Varying a nanobody against a four-helix bundle protein

The surface this nanobody covers is a loop and the neighbouring helices of a four-helix bundle protein from Bacteroidota. It presents a mixture of nonpolar side chains, charged side chains and exposed backbone. Every structure and binding outcome here is computed, and none is measured.

Target sequence: MENTGNRIVDISFEFALNVIKFTEMLEDQRIYRLADQLWRSGTSIGANIEEAQCAETRLDFIHKLKIAAKECEETSYWLKICRRHERYPFDESLWQQNEEIKRILSAIIGTSRRRLNNRNRKQ

Starting nanobody: EVQLVESGGGLVQPGRSLTLSCAASGFTFSTSQMGWYRQAPGKQRELVAAIKHEVTLYADSVKGRFTISRDNAKNSIYLQMNSLRPEDTALYYCAAIIYGSPLPYWGQGTQVTVSS

The two are predicted to dock like this:
């Protein structure tokens, strides 16, 4: 577990690259509006996680990760549209990667909130 | 019960061609997304080609060399693989993403080996 110091940074960066690749495939098929929305939400996840690495306070760190988590939910929405729409291809690998990132973010946010609350009580 | 049966894999020399087939049953074929994925030893499974209605997608590494097609009357998809390269060596899986199902369905895979 402690052998990867920035697992969420690494997987969210790889996810962003995979989103870009998939949205380029969608654009090749003239599926522009969905591709644009998915591109933006999918790449924003990693961008906010990177910003969190520069946080000066625990509250700021939690705030940036919550923004990334909201982008994961928006990304899920666009991927669900792909799944249900008869003409939009669905990428199961992207779905699984986004779900993994959501789970990891939830765990990190939970731990960080507990540490913040414990510090406040003991001081 | 959903079944996907791949065939057509084998050992071929670089530059040659193969056609993979996947026969599907147990679901409404014409409305499903069908695709080919591949996995080389030690690597993650990757999309090769997909078809949904008339929309096709291809991985960049196979564009211009591979062609996916579907035959709704035979409930089958095909992958025509031309100009094969050693890096195309992998286990090739047929996949179905069925409307209303939470998970994709996978075949057992057919091996393609490109070696001189």
């Amino acid at each position: 577990m402690e052998n990867t110091g920035n697992r969420i940074v690494d997987i969210s960066f790889e996810f962003a690259l995979n989103v870009i690749k998939f949205t380029e495939m969608l654009e090749d098929q003239r599926i522009y509006r969905l591709a644009d929305q998915l591109w933006r939400s999918g790449t924003s996840i990693g961008a906010n996680i990177e910003e969190a690495q520069c946080a000066e306070t625990r509250l700021d760190f939690i705030h940036k990760l919550k923004i990334a988590a909201k982008e994961c939910e928006e990304t899920s929405y666009w991927l669900k549209i792909c799944r249900r729409h008869e003409r939009y291809p669905f990428d199961e690998s992207l779905w699984q990667q986004n779900e993994e990132i959501k789970r990891i973010l939830s765990a990190i946010i939970g731990t960080s909130r507990r540490r913040l609350n414990n510090r406040n009580r003991k001081q | 019960e959903v079944q996907l049966v791949e065939s057509g894999g084998g050992l071929v020399q670089p530059g040659r061609s193969l056609t993979l087939s996947c026969a599907a049953s147990g679901f409404t074929f014409s409305t499903s997304q069908m695709g080919w994925y591949r996995q080389a030893p030690g690597k993650q499974r990757e999309l090769v080609a997909a078809i949904k209605h008339e929309v096709t997608l291809y991985a960049d590494s196979v564009k211009g060399r591979f062609t996916i097609s579907r035959d709704n009357a035979k409930n089958s998809i095909y992958l025509q693989m031309n100009s094969l390269r050693p890096e195309d060596t992998a286990l090739y899986y047929c996949a179905a993403i069925i409307y209303g199902s939470p998970l994709p369905y996978w075949g057992q895979g057919t091996q393609v080996t490109v070696s001189s």

Numbering runs sequentially along each chain and follows no antibody scheme. Each variant is built on and compared with the current lead, initially the starting nanobody, and substitutions carry forward only when their variant takes the lead.

The first variant combines p.Lys52Arg and p.His53Arg in CDR2, the second binding loop. Binder Lys52 hydrogen-bonds to the backbone of target Cys82, His85 and Tyr88 and rests against Glu86 and Tyr88, while binder His53 only grazes target Glu86 and Arg87. The prediction: a worse binder. The variant has no reliable placement on the target, so its new contacts are unknown, and neither substitution can be singled out.

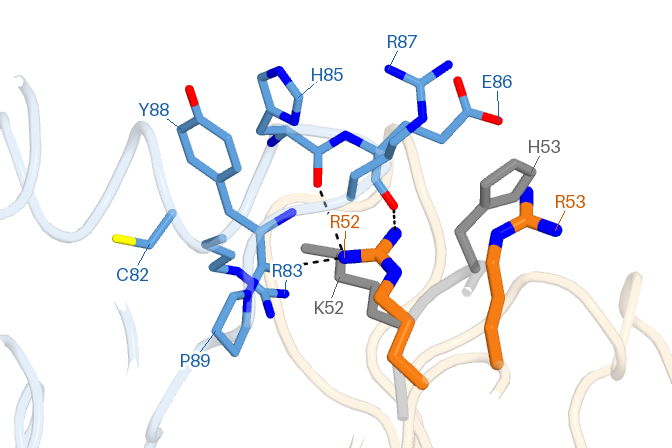
Substitutions p.Lys52Arg and p.His53Arg near target Cys82, His85, Glu86 and Tyr88, with old side chains gray, new ones orange and target residues blue. Here and below, any dashes link polar atoms that lie close in one sampled model; the description keeps to bonds found in a majority of the models.

Next, p.Lys52Arg comes with p.Val55His, also in CDR2. Lys52 bonds to the target loop's backbone, and Val55 nestles against target Gln29 and Pro89. From what the model says, the pair likely diminishes binding greatly. No dependable complex emerges, but histidine is larger and more polar than valine and may fit its space poorly.

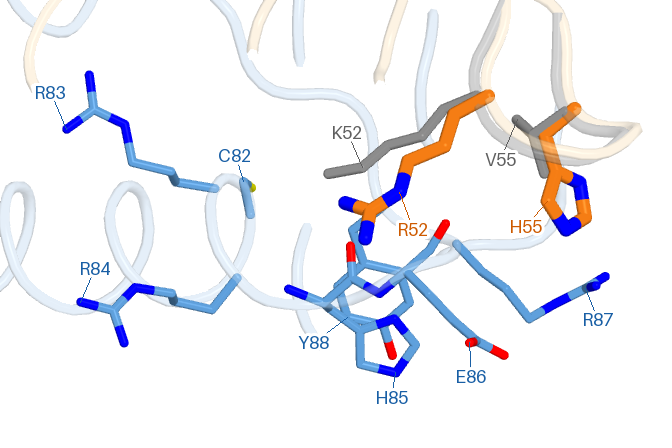
The p.Lys52Arg and p.Val55His variant laid onto the earlier design's pose, with target Cys82 through Tyr88.

Another variant pairs p.Leu57Val in CDR2 with p.Pro104Lys in CDR3. Leu57 lies against target Met25 and Pro89, and Pro104 against target Glu92. Assessed against the target, it shows a predicted loss in affinity. Its binding geometry is uncertain. Valine may be too short to reach the nonpolar patch, or losing proline may loosen CDR3.

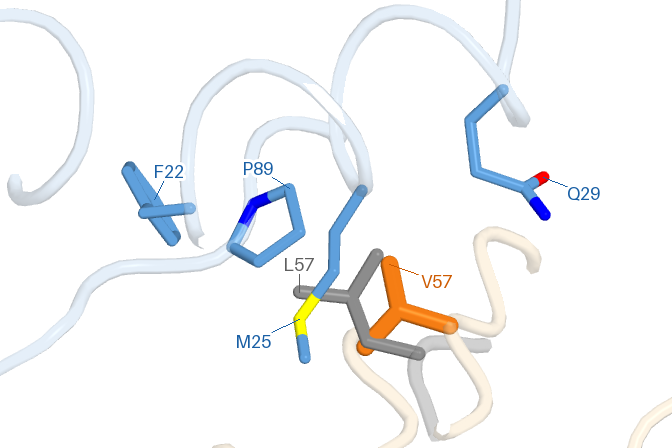
Substitution p.Leu57Val beside target Phe22, Met25, Gln29 and Pro89.

Substitutions p.Lys52Asn and p.Glu54Trp replace the backbone-binding lysine and a CDR2 glutamate that forms a salt bridge with target Arg87. The change is predicted to hurt binding severely. The model cannot place this variant with confidence. Asparagine lacks lysine's reach and charge, and a bulky tryptophan nearby may add to the difficulty.

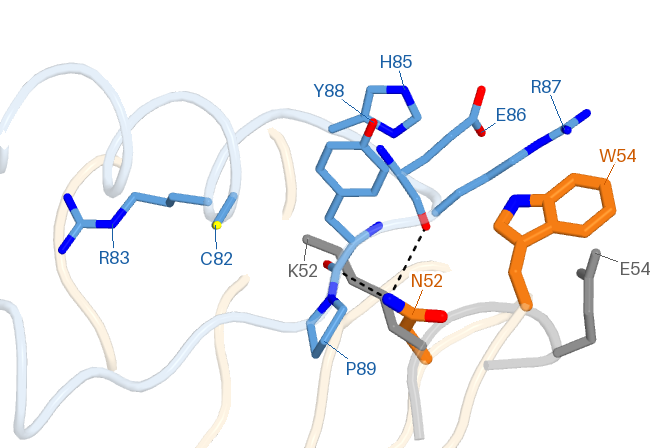
Substitutions p.Lys52Asn and p.Glu54Trp near target Cys82, His85, Arg87 and Tyr88.

Now p.Lys52Arg appears by itself, altering the side chain that bonds to target Cys82, His85 and Tyr88. In this variant, the binder's modelled hold on the target is weaker. No trustworthy arrangement is found, but positive charge alone seems insufficient. Lysine's compact ammonium tip can sit among converging backbone oxygens, where arginine's broad, flat end probably fits less well.

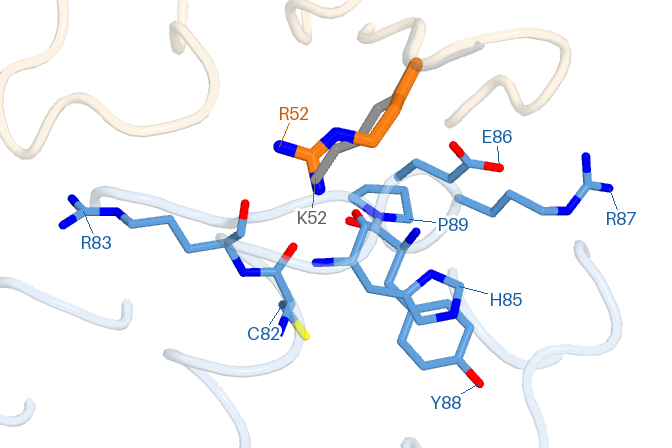
The p.Lys52Arg variant laid onto the earlier design's pose, near target Cys82, His85 and Tyr88.

The pairing of p.Lys52Asn with p.Glu54Val again changes the residues that meet the target loop's backbone and Arg87. This variant is expected to bind less tightly than the current lead. Its contacts are unresolved, though asparagine is probably too short to stand in for lysine. The loss is milder than with tryptophan at binder position 54, suggesting that bulk there adds a cost in this setting.

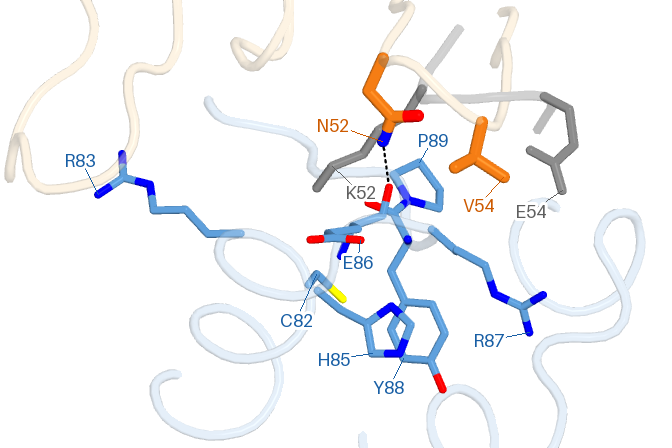
Substitutions p.Lys52Asn and p.Glu54Val near target Cys82, His85, Arg87 and Tyr88.

In CDR1, p.Gln33Tyr replaces a glutamine that hydrogen-bonds to the backbone of target Phe90. The computed result: a far worse binder. The model settles on no convincing complex. A rigid aromatic ring probably cannot reproduce the bond made by glutamine's slender, flexible amide, and it may crowd the target loop.

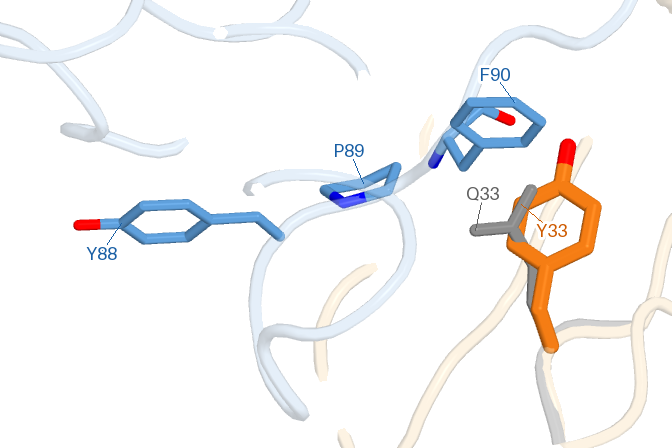
The p.Gln33Tyr variant laid onto the earlier design's pose, with target Tyr88, Pro89 and Phe90.

Back in CDR2, p.Glu54Arg accompanies p.Thr56Ser. Glu54 pairs with target Arg87, and Thr56 bonds through its own backbone to target Gln29. According to the model, the pair likely has little or no effect on binding, and the current lead stays. Arg54 finds no lasting partner, while Ser56 keeps the backbone bond. The salt bridge therefore looks dispensable, as does threonine's methyl group.

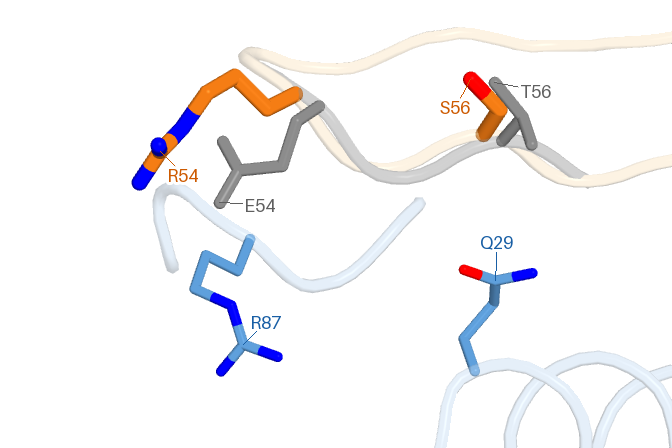
Substitutions p.Thr56Ser and p.Glu54Arg with target Gln29 and Arg87.

Substitutions p.Val55Lys and p.Thr56His alter adjacent residues, the valine resting on target Gln29 and Pro89 and the threonine whose backbone bonds to Gln29. Set against the target, the variant gives a computed loss in affinity. Its position is too uncertain to assign contacts. A long, charged lysine may be a poor replacement for compact valine, although the histidine could also contribute.

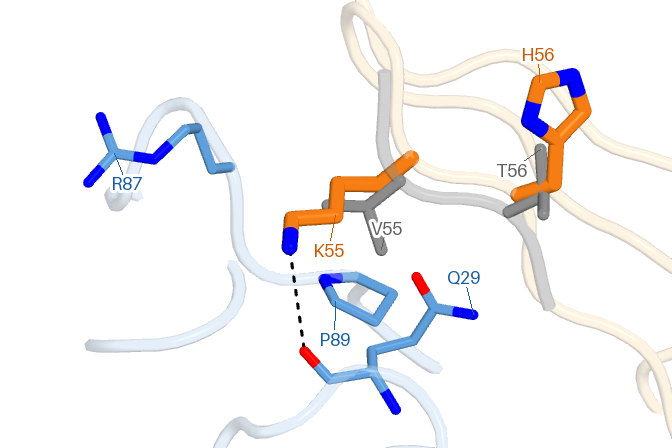
Substitutions p.Val55Lys and p.Thr56His with target Gln29, Arg87 and Pro89.

The next variant joins p.Leu57Ile in CDR2 to p.Tyr99Gln in CDR3. Leu57 touches target Met25 and Pro89, and Tyr99 leans on target Arg84. The change is predicted to help binding greatly, and this variant becomes the current lead. Ile57 keeps leucine's partners and adds target Phe22, while Gln99 hydrogen-bonds to the backbone of target Arg83.

The nanobody's framework also engages: Tyr37 bonds to target Asp91 and the backbone of Glu92, and the backbone of binder Arg45 bonds to target Ser93. Isoleucine branches closer to the main chain than leucine and may fit the nonpolar patch better, letting the whole binder settle, but the credit belongs to the pair.

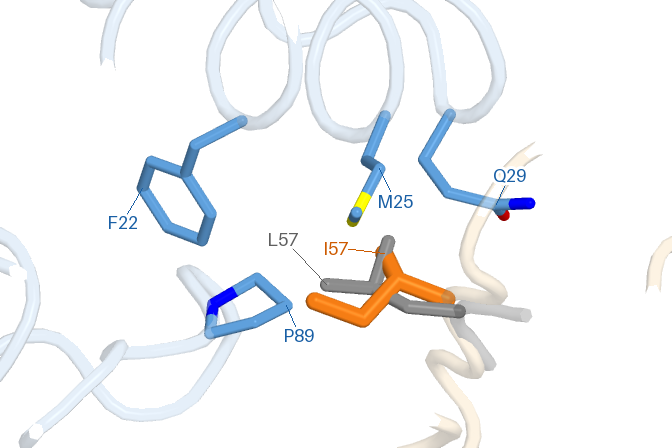
Substitution p.Leu57Ile beside target Phe22, Met25, Gln29 and Pro89.

On this background come p.His53Arg and p.Gln99Asp. His53 only brushes target Glu86, and Gln99 bonds to the backbone of target Arg83. The binder's predicted hold is stronger, and both substitutions enter the current lead. Arg53 lies along target Glu86 and forms a salt bridge with it, whereas Asp99 has no persistent contact. The new charge pair is the likeliest explanation, which suggests that the earlier loss with p.His53Arg owes more to the accompanying p.Lys52Arg.

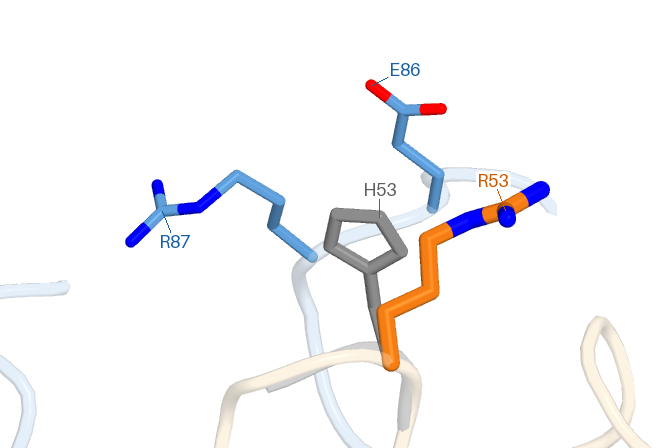
Substitution p.His53Arg with target Glu86 and Arg87.

Within CDR3, p.Ile98Leu is combined with p.Ser101Thr. Ile98 skims target Arg83, and the backbone of Ser101 hydrogen-bonds to the same residue. As modelled, this variant may well bind less tightly than the current lead. Both contacts persist, and binder Pro102 gains a backbone bond to target Arg83, so the contacts do not explain the loss.

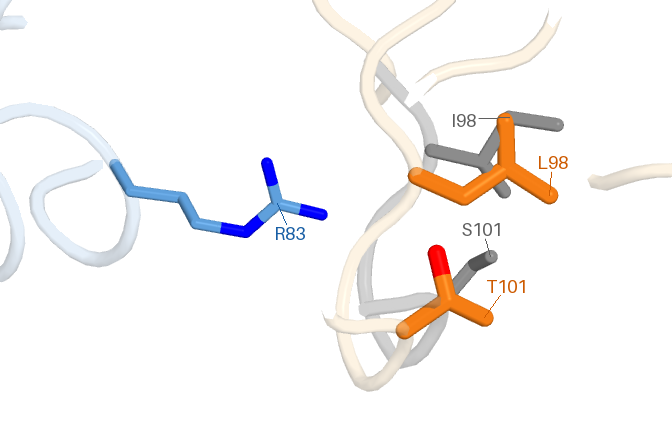
Substitutions p.Ser101Thr and p.Ile98Leu with target Arg83.

Substitution p.Val55Ser changes the CDR2 valine, which now sits against target Gln29, Arg87 and Pro89. The prediction: a much worse binder. Ser55 hydrogen-bonds to the backbone of target Arg87 but gives up valine's packing. Elsewhere, binder Leu47 loses contact with target Phe22, and binder Asp60 comes near the similarly charged target Glu24. The hydrogen bond apparently cannot repay the lost nonpolar contact, and the binder may shift as a result.

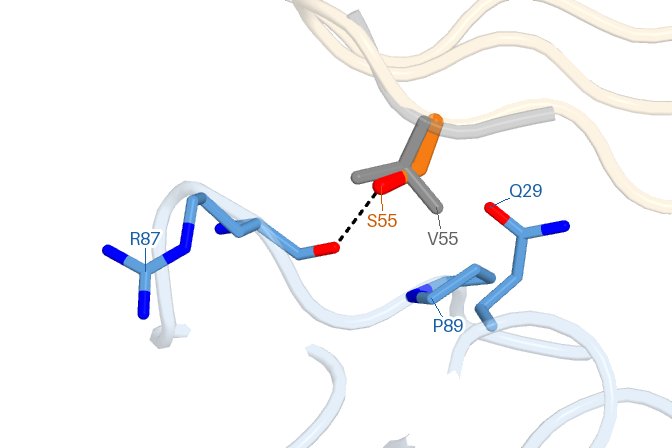
Substitution p.Val55Ser with target Gln29, Arg87 and Pro89.

Substitutions p.Ile97Trp and p.Leu103Trp bring large aromatic rings into CDR3. Ile97 rests on target Arg83 and Phe90, while Leu103 hardly reaches Arg83. From what the model says, the pair likely weakens binding sharply. Trp97 keeps target Phe90 but trades Arg83 for packing and a hydrogen bond with Glu92, and Trp103 stays marginal. Binder Leu47 moves from target Phe22 to Met25, and binder Asp60 again nears target Glu24. The added bulk may push the interface out of alignment.

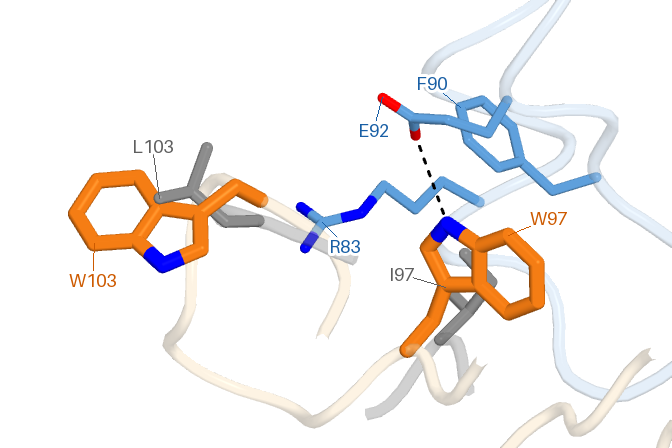
Substitutions p.Ile97Trp and p.Leu103Trp with target Arg83, Phe90 and Glu92.

Substitution p.Ser101Asp changes the CDR3 serine whose backbone bonds to target Arg83. Assessed against the target, the variant shows a predicted gain in affinity and becomes the current lead. Asp101 keeps that bond, and binder Pro102 adds its own backbone bond to Arg83. The same addition appears in the Thr101 variant, which ranks lower, so it is not a full explanation. Aspartate may benefit from longer-range attraction to the target's arginines, though no salt bridge is seen.

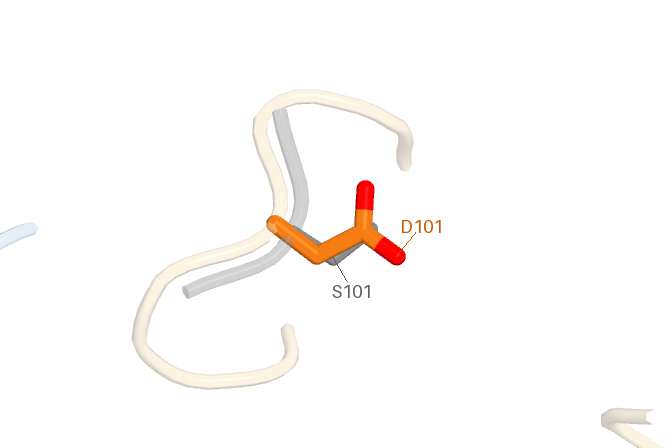
Substitution p.Ser101Asp, with no target residue close enough to be drawn.

Next, p.Gln33Tyr is paired with p.Pro102Arg. Gln33 now lies against target Pro89 and Phe90 while bonding to the latter's backbone, and Pro102 bonds through its backbone to target Arg83. The change is expected to hurt binding badly. No reliable complex is obtained. Since p.Gln33Tyr alone causes a large predicted loss in the starting nanobody, it may account for this one, leaving the arginine's effect unknown.

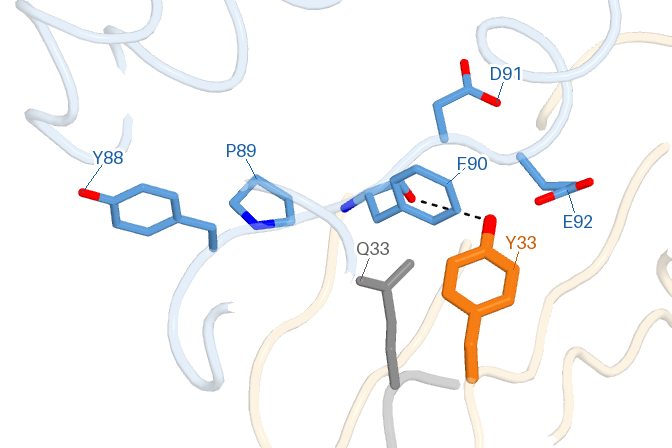
Substitution p.Gln33Tyr beside target Tyr88 through Glu92.

Substitutions p.Pro102Asp and p.Pro104Lys replace both CDR3 prolines, the first bonded through its backbone to target Arg83 and the second resting on target Glu92. The binder's computed hold is far weaker. Yet Asp102 keeps the backbone bond, and Lys104 stays against Glu92 and adds a salt bridge. These contacts do not account for the drop. Proline restricts backbone motion, so the likely cost is a floppier loop, consistent with the earlier loss involving p.Pro104Lys.

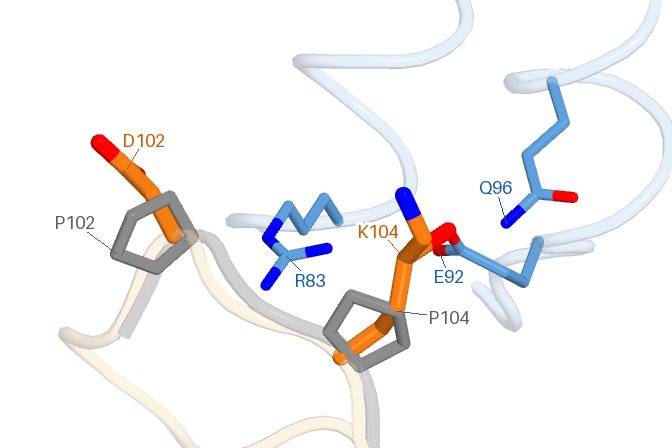
Substitutions p.Pro104Lys and p.Pro102Asp with target Arg83, Glu92 and Gln96.

The best design overall carries p.His53Arg, p.Leu57Ile, p.Tyr99Asp and p.Ser101Asp. It is predicted to bind far better than the starting nanobody, with a confidently modelled interface.

Final sequence: EVQLVESGGGLVQPGRSLTLSCAASGFTFSTSQMGWYRQAPGKQRELVAAIKREVTIYADSVKGRFTISRDNAKNSIYLQMNSLRPEDTALYYCAAIIDGDPLPYWGQGTQVTVSS

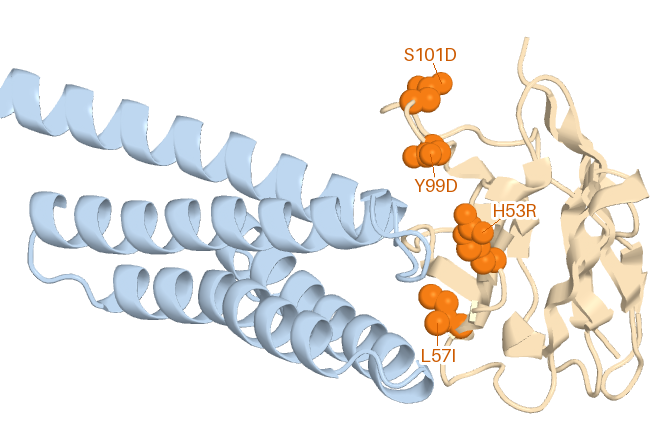
The whole final complex, with the target pale blue, the binder pale orange and side chains that differ from the start as orange spheres.

Against this target, the predictions favor a binder that grips the loop's backbone with slender polar side chains: lysine at position 52 for target Cys82, Arg83, His85 and Tyr88, and glutamine at 33 for target Phe90. Around these they favor branched nonpolar residues, with Val55 on target Gln29, Arg87 and Pro89, Ile57 on target Phe22, Met25 and Pro89, and Ile97 on target Arg83 and Phe90.

The preferred design also has arginine at 53 facing target Glu86, aspartate at 101 near target Arg83, and prolines at 102 and 104. Its framework shares the load, with Tyr37, Arg45 and Trp106 along target Asp91 to Ser93, Leu47 on target Phe22 and Asp91, and Lys63 paired with target Asp28. Binder positions 54, 56 and 99 appear to allow some variation.

The predictions argue against replacing binder Lys52, even with arginine, and against tyrosine at 33, polar or charged residues at 55, paired tryptophans at 97 and 103, and removing both CDR3 prolines. An added hydrogen bond or salt bridge is not expected to help if it costs close packing or the shape of a binding loop.